Designing a minibinder against a Hypocreales thioesterase domain protein

The surface to cover lies on a thioesterase domain-containing protein from Hypocreales. A helix near the start of the chain exposes tryptophan and leucine side chains, and the surrounding loops mix charged, polar and nonpolar groups. A 71-residue minibinder lays two helices across this patch.

Target sequence: MSNGDKPNSGVSDTALDSPEGKIRAWLNLDRHDDGRLKAGDWMTALVPYLDVQATSAAQPHPSVTFTYTVQPDHCNRLQSLHGGAAATLFDFCTTMPLCLVNRPGFWQYLGVSRSLNVTYMRPARAGDEILIETHIVQVGKKLATLRGEMRRKKDGQLLSICEHLKVNIDPDVNL

Starting binder: SKTVSEQFAEKLDEVVELRSQAIRKDPENRPEVGELKSEARMALSNALAGEVESGLDSLRRIAREARELIQ

The predicted pose of the binder on its target:
Amino acid sequence: MSNGDKPNSGVSDTALDSPEGKIRAWLNLDRHDDGRLKAGDWMTALVPYLDVQATSAAQPHPSVTFTYTVQPDHCNRLQSLHGGAAATLFDFCTTMPLCLVNRPGFWQYLGVSRSLNVTYMRPARAGDEILIETHIVQVGKKLATLRGEMRRKKDGQLLSICEHLKVNIDPDVNL
Amino acid sequence: SKTVSEQFAEKLDEVVELRSQAIRKDPENRPEVGELKSEARMALSNALAGEVESGLDSLRRIAREARELIQ
Repeated sequence: MSNGDKPNSGVSDTALDSPEGKIRAWLNLDRHDDGRLKAGDWMTALVPYLDVQATSAAQPHPSVTFTYTVQPDHCNRLQSLHGGAAATLFDFCTTMPLCLVNRPGFWQYLGVSRSLNVTYMRPARAGDEILIETHIVQVGKKLATLRGEMRRKKDGQLLSICEHLKVNIDPDVNL
Repeated sequence: SKTVSEQFAEKLDEVVELRSQAIRKDPENRPEVGELKSEARMALSNALAGEVESGLDSLRRIAREARELIQ
């Protein structure tokens, strides 16, 4: 196990041996050491500041909690986390609980988004440490309903919420 | 004495680095360079679902493709 007290630190360490390691492997795909964006690199600027804090495979709602530290470069002109950046974080983070339950023939490829609904209630400011708490509401053969919340770690305030509907794209799902 | 999981993690790191190199040598923004990430996602999906050796074989192929694109 990596000594994972650093965000995005355990790139090569036992990535497939634990739920956290599996999710960190997904983060690694978007990591780039010079931080430059290129075609296909949508998440690259966010990934260094995002890490897995905890997972639970417990039914009925498997869950993943991430930490994320808001950077000035991720904010709008009012120094609040850009709504698009928050949506991007939710898109990735709410998908990750599927890694706790998937297997060959069941959400092997984690599906594609059908809808992503974000409600912004309170701003996140540069320097805020955010908990992104996600869980599976329900997952069947074809559809998954996923939810997420962003909370400021310092005071526990709810900042935004997300509902994410995904469609399974495994080859045999339409049978 | 490397496990398949350790070999996978090392190859994934290699693919990520090779992709970075291919991007730096790709002023024309070729689709084949962009596809390397999508292919690696597929390999990772397979490995995490339990097909680790298949995922590793895919990463080896992707690394070869990336090296060709760097040339």

All structures and binding effects here are computed, not measured, and may be mistaken. Each step changes the current lead, the best binder so far.

1. Binder Val16 rests against target Asn28, and binder Glu17 sits near the target's like-charged Asp33. What affinity change is expected from V16I and E17Q? None to speak of, so the starting design stays. Ile16 adds target Leu29, Gln17 makes no steady contact, and binder Arg24 pairs with target Asp34, apparently to little net benefit.

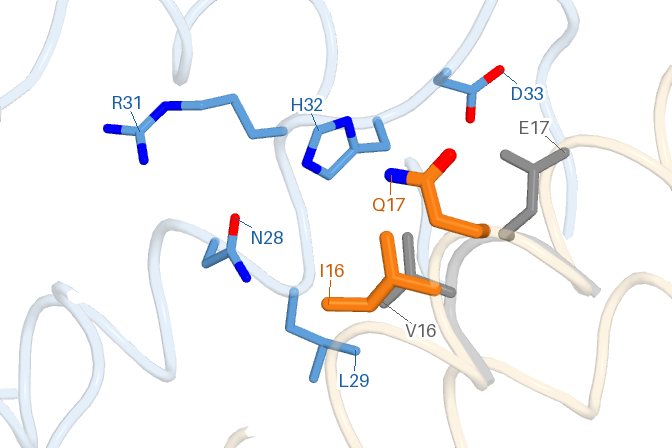
V16I and E17Q near target Asn28, Leu29 and Asp33, with old side chains gray, new ones orange and target residues blue. Each close-up shows one of several predicted models, with close polar atoms joined by dashes; some don't hold up in repeat predictions, and the text doesn't count them.

2. Binder Ile23 grazes target Lys38, binder Asn29 has no steady partner, and binder Lys37 forms salt bridges with target Asp30 and Asp41. Does predicted binding rise after I23V, N29Q and K37Y? Yes, and this becomes the current lead. Val23 meets target Leu37, while Tyr37 lies against target Leu29 and hydrogen-bonds to Asp30. The added packing may outweigh the lost salt bridges, including binder Arg41's to Asp30, though no single change can be credited.

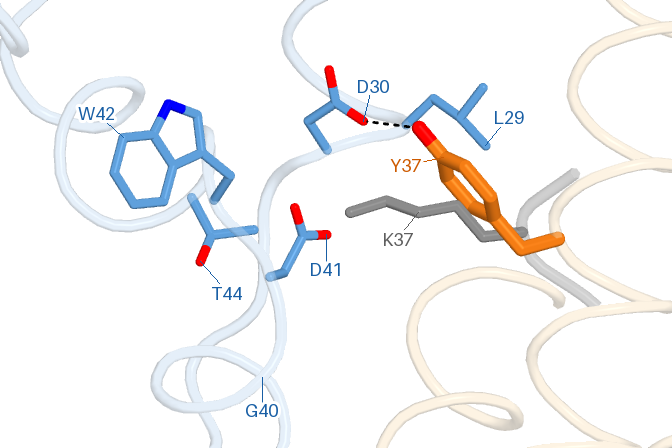
K37Y beside target Leu29, Asp30, Gly40 and Asp41.

3. Binder Thr3 brushes target Thr14, binder Val16 now leans on target Leu29, and binder Val52 has no lasting contact. With T3A, V16A and V52T, is modelled binding tighter or looser? Looser, so the current lead stands. Ala3 lets go, Thr52 grazes target Leu16, and Ala16 still reaches Leu29, perhaps burying less of it.

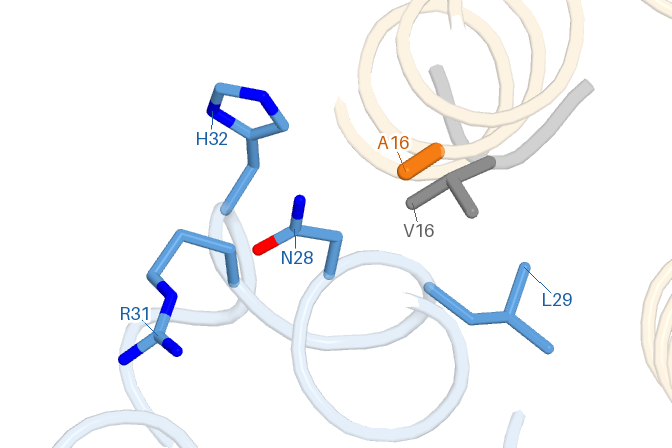
V16A beside target Asn28 and Leu29.

4. Binder Ala40 grazes target Leu29, binder Met42 lies on target Tyr109, and binder Leu44 nestles among target Ala25, Trp26 and Leu29. Would you expect better attachment after A40S, M42Q and L44Y? No, the prediction is far poorer, and we discard them. No reliable bound arrangement emerges to explain why, though tyrosine may be too bulky for leucine's niche.

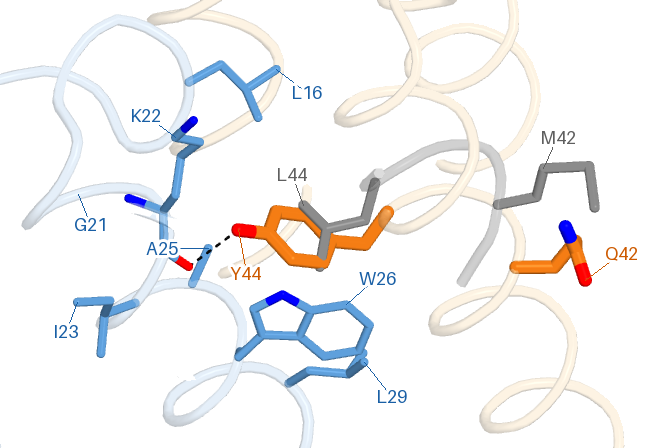
L44Y and M42Q, with target Ala25, Trp26 and Leu29.

5. Binder Glu6 skims target Thr14, while Glu53 and Ser54, on the binder's third helix, have no steady partners. How should E6D, E53R and S54Q shift computed affinity? Hardly at all, and the current lead stays. None of the new side chains engages the target, which probably explains the indifference.

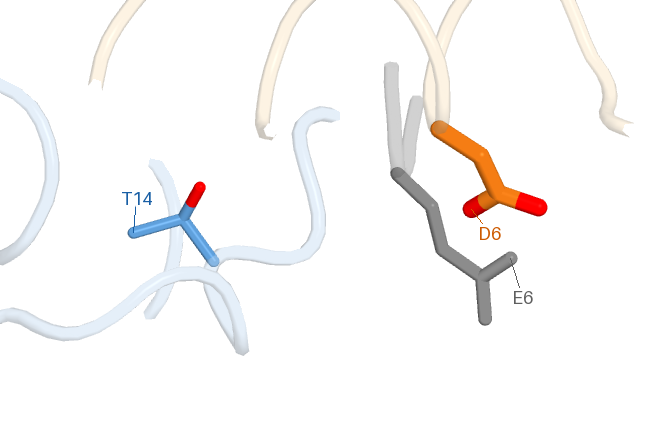
E6D near target Thr14.

6. Binder Val23 touches target Leu37, and binder Leu48 sits against target Leu16, Lys22 and Trp26. Do V23I and L48V raise predicted binding? Yes, greatly, and both carry forward. The restored Ile23 keeps Leu37, Val48 meets target Lys22 and Cys99, and binder Glu51 gains a hydrogen bond to target Gln108. A shorter side chain may let the end of the second helix seat better, although the changes arrive together.

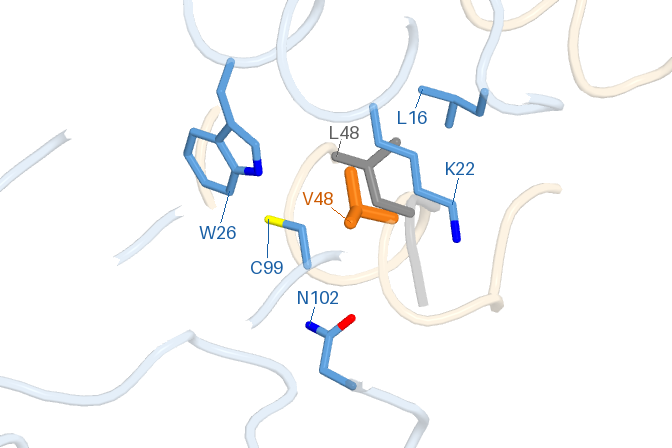
L48V among target Leu16, Lys22, Trp26 and Cys99.

7. Binder Ala9 skims target Thr14 and Ala15, binder Asp26 sits unengaged in a loop, and binder Met42 rests on target Tyr109. Do A9V, D26G and M42R tighten or loosen modelled binding? Neither, so we keep the current lead. Val9 reaches target Leu16, and Arg42 still covers Tyr109, its long stem plausibly standing in for methionine.

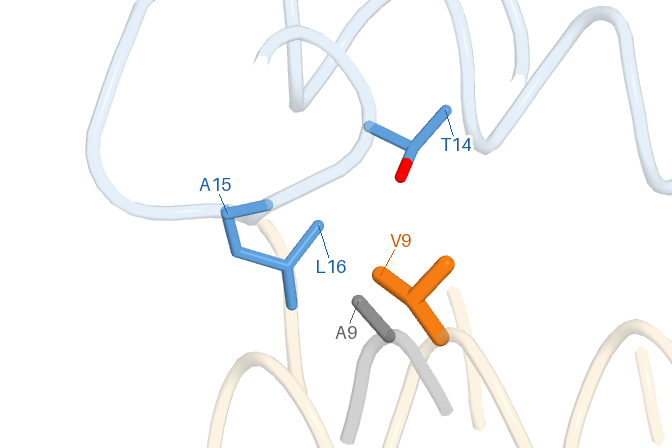
A9V beside target Thr14, Ala15 and Leu16.

8. On the binder's first helix, Phe8 covers target Leu16, Leu12 meets target Ala25, and Arg19 hydrogen-bonds to the backbone of target Leu29 and Arg31. Can you say whether F8V, L12Y and R19M improve attachment? They are predicted to weaken it severely and are dropped. The binder cannot be placed with confidence. Disturbed packing, or methionine's inability to donate those hydrogen bonds, could be responsible.

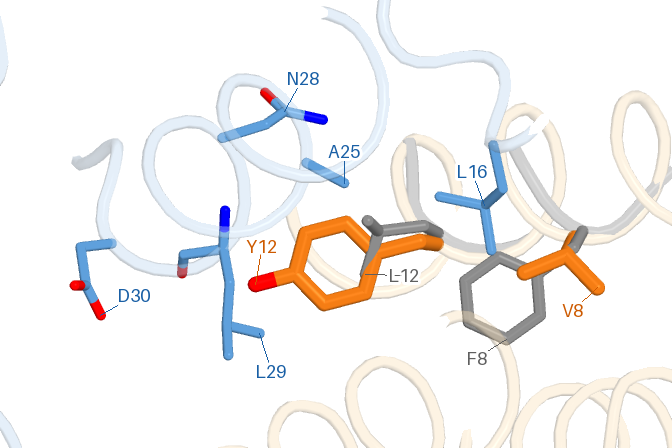
L12Y and F8V, laid onto the earlier design's pose, near target Leu16, Ala25 and Leu29.

9. Binder Met42 contacts target Tyr109, while binder Glu51 lies on target Pro104 and hydrogen-bonds to Gln108. What happens to expected affinity with M42V and E51S? It decreases, and neither is kept. Val42 and Ser51 only graze Tyr109 and Pro104, respectively, and the hydrogen bond disappears. Both seem too short for this target loop.

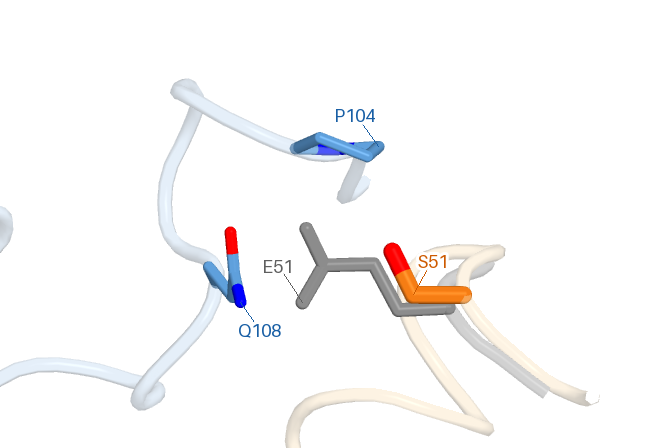
E51S beside target Pro104 and Gln108.

10. Binder Ala9 brushes target Thr14 and Ala15, and binder Ala49 fits against target Arg103 and Gln108. Binder Tyr37 covers target Leu29, Gly40 and Asp41 while bonding to Asp30. Does computed binding rise with A9L, Y37R and A49M? No, it falls steeply, and the current lead holds. Arg37 pairs with both aspartates, Leu9 meets target Thr14 and Leu16, and Met49 adds target Pro104. Yet binder Leu12, Asn46 and Val48 lose target Ala25, Gln108 and Cys99, respectively, suggesting that added bulk unseats the helices.

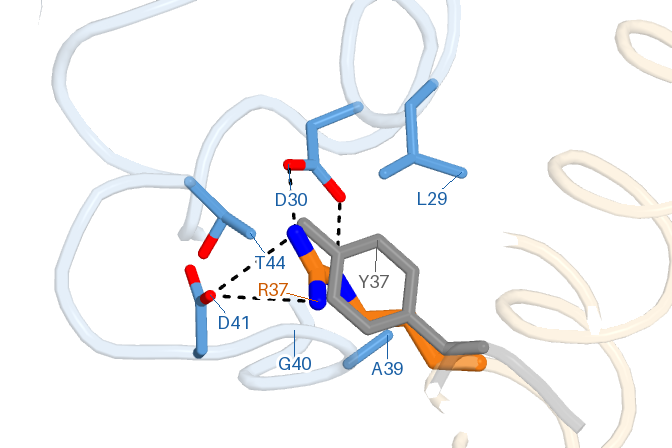
Y37R beside target Leu29, Asp30 and Asp41.

11. Binder Asp13 hydrogen-bonds to target Asn28, and binder Asn46 to target Gln108 and Tyr109. Is the variant with D13S and N46D tighter or looser? Neither; its predicted affinity roughly matches the current lead, which stays. Both replacements keep the same partners, so these sites appear to accept more than one small polar residue.

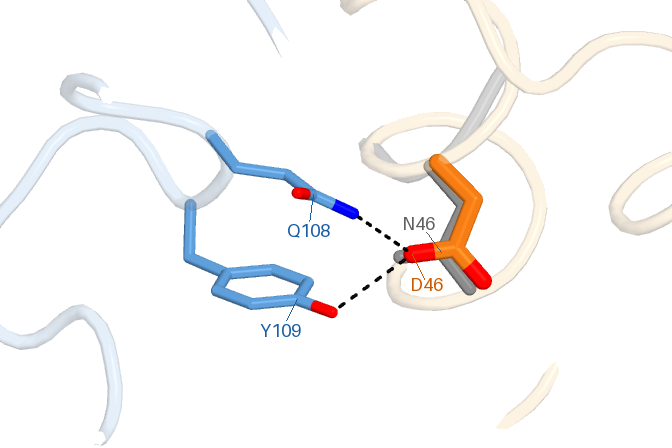
N46D beside target Gln108 and Tyr109.

12. Binder Arg30 skims target Arg36 and Ala39, while binder Tyr37 spans target Leu29, Asp30, Gly40 and Asp41. Would you say the binder attaches better after R30V and Y37N? No, it is modelled to attach less well, and we set them aside. Val30 rests on target Lys38 and Ala39, and Asn37 bonds only to Ala39's backbone. Losing the ring's broad contact probably costs more than these gains repay.

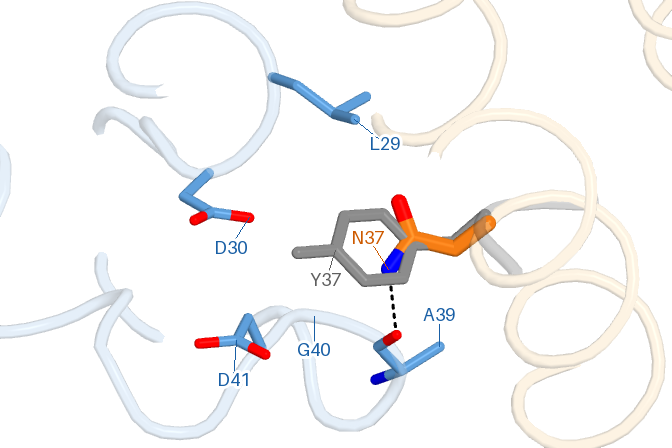
Y37N near target Leu29, Asp30, Ala39 and Asp41.

13. Binder Arg24 lies near the target's like-charged Arg36, binder Arg30 grazes that residue and Ala39, and binder Leu44 covers target Ala25, Trp26 and Leu29. What affinity change is predicted for R24Q, R30Y and L44E? A large decrease, so none survives. No dependable complex results, but a charge pressed against that nonpolar patch is a plausible cause.

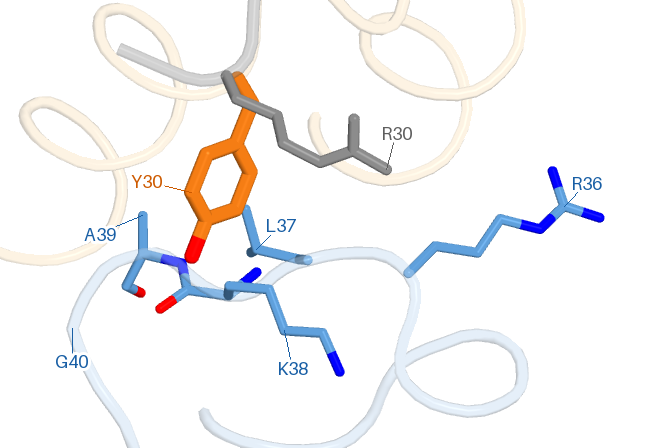
R30Y, laid onto the earlier design's pose, near target Arg36, Lys38 and Ala39.

14. Binder Arg19 holds the backbone of target Leu29 and Arg31, whereas binder Val33 and Gly34 lack steady contacts. Does expected binding rise after R19D, V33Y and G34W? No, it drops sharply, leaving the current lead in place. Asp19 merely brushes target His32, and neither new ring engages the target. Aspartate cannot donate arginine's hydrogen bonds, which may account for the loss.

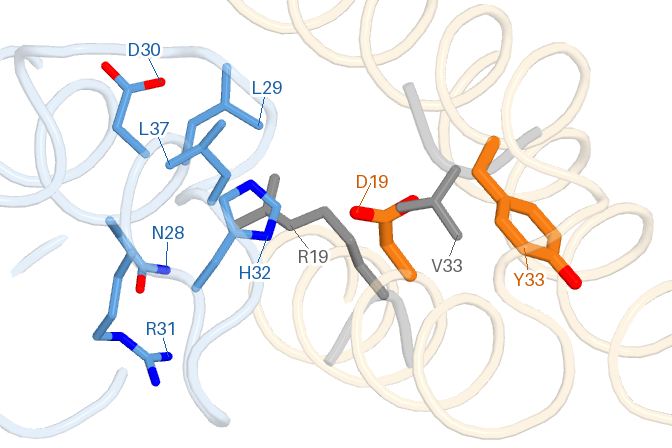
R19D and V33Y, with target Leu29, Arg31 and His32.

15. Binder Ile23 leans on target Leu37, and binder Glu28 has no regular partner. Do I23V and E28G make computed binding tighter or looser? Neither, so the current lead remains. Val23 keeps the Leu37 contact. The two branched residues look interchangeable here, pointing to L48V as the likelier source of the gain in step 6.

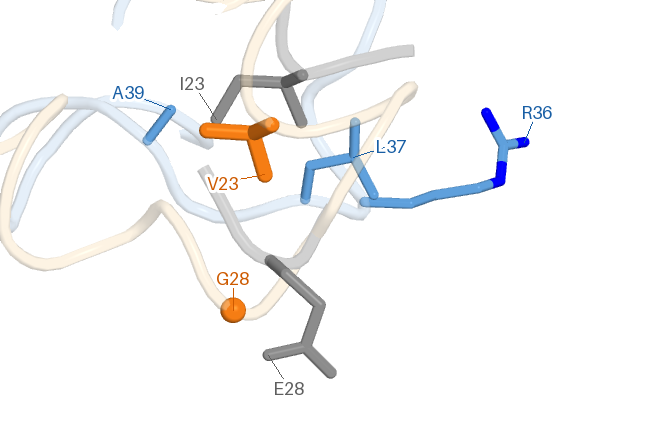
I23V and E28G, with target Arg36, Leu37 and Ala39.

16. Binder Ala9 skims target Thr14 and Ala15, binder Arg19 bonds to the target backbone, and binder Ala49 meets target Arg103 and Gln108. Can you tell whether A9L, R19M and A49M improve attachment? They make it far weaker in the prediction and are rejected. Leu9 reaches target Leu16 and Met49 adds target Asn102 and Pro104, but Met19 disengages. Binder Val48 loses target Cys99, and binder Glu51 loses both partners. Crowding, as suspected in step 10, may compound the loss of arginine.

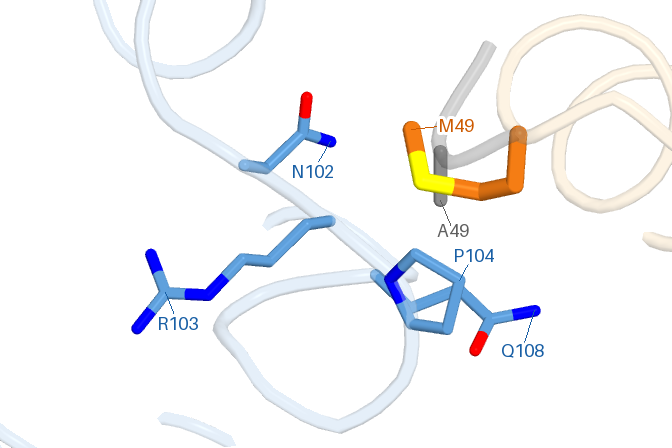
A49M among target Asn102, Arg103, Pro104 and Gln108.

The best design overall comes from step 6. It carries N29Q, K37Y and L48V and is predicted to bind far better than the start.

Final binder: SKTVSEQFAEKLDEVVELRSQAIRKDPEQRPEVGELYSEARMALSNAVAGEVESGLDSLRRIAREARELIQ

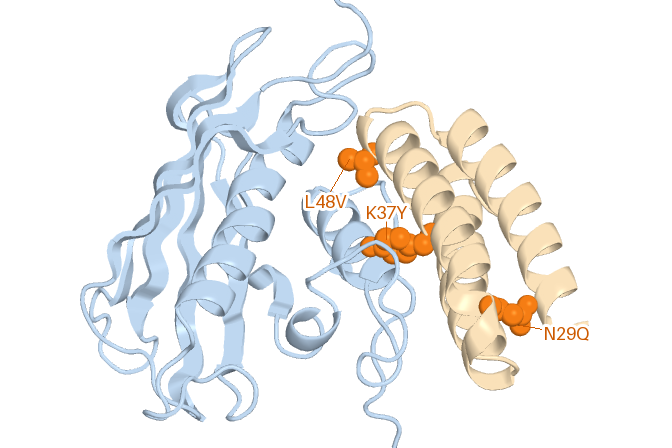
The final complex, with the target pale blue, the binder pale orange and side chains that differ from the start as orange spheres.

So what does this target want? The predictions favor a nonpolar core, with binder Phe8, Leu12, Val16 and Leu44 covering target Leu16, Ala25, Trp26 and Leu29. Binder Arg41 and Ser45 also rest on Trp26, though neither is varied. Beside that core, they favor binder Arg19 for hydrogen bonds to the target backbone, and a tyrosine at binder position 37 to combine packing with a bond to target Asp30.

Toward the target's Cys99 and the loop beyond it, the favored binder has compact Val48 and Ala49, a long side chain at 42, a small hydrogen-bonding one at 46, and Glu51 reaching target Gln108.

Because the changes come in groups, the cautions are inferences: avoid bulk or charge at binder position 44, replacing Arg19 or Tyr37, and enlarging positions 9 and 49 together. New contacts seem to offer little when they displace the ones already in place.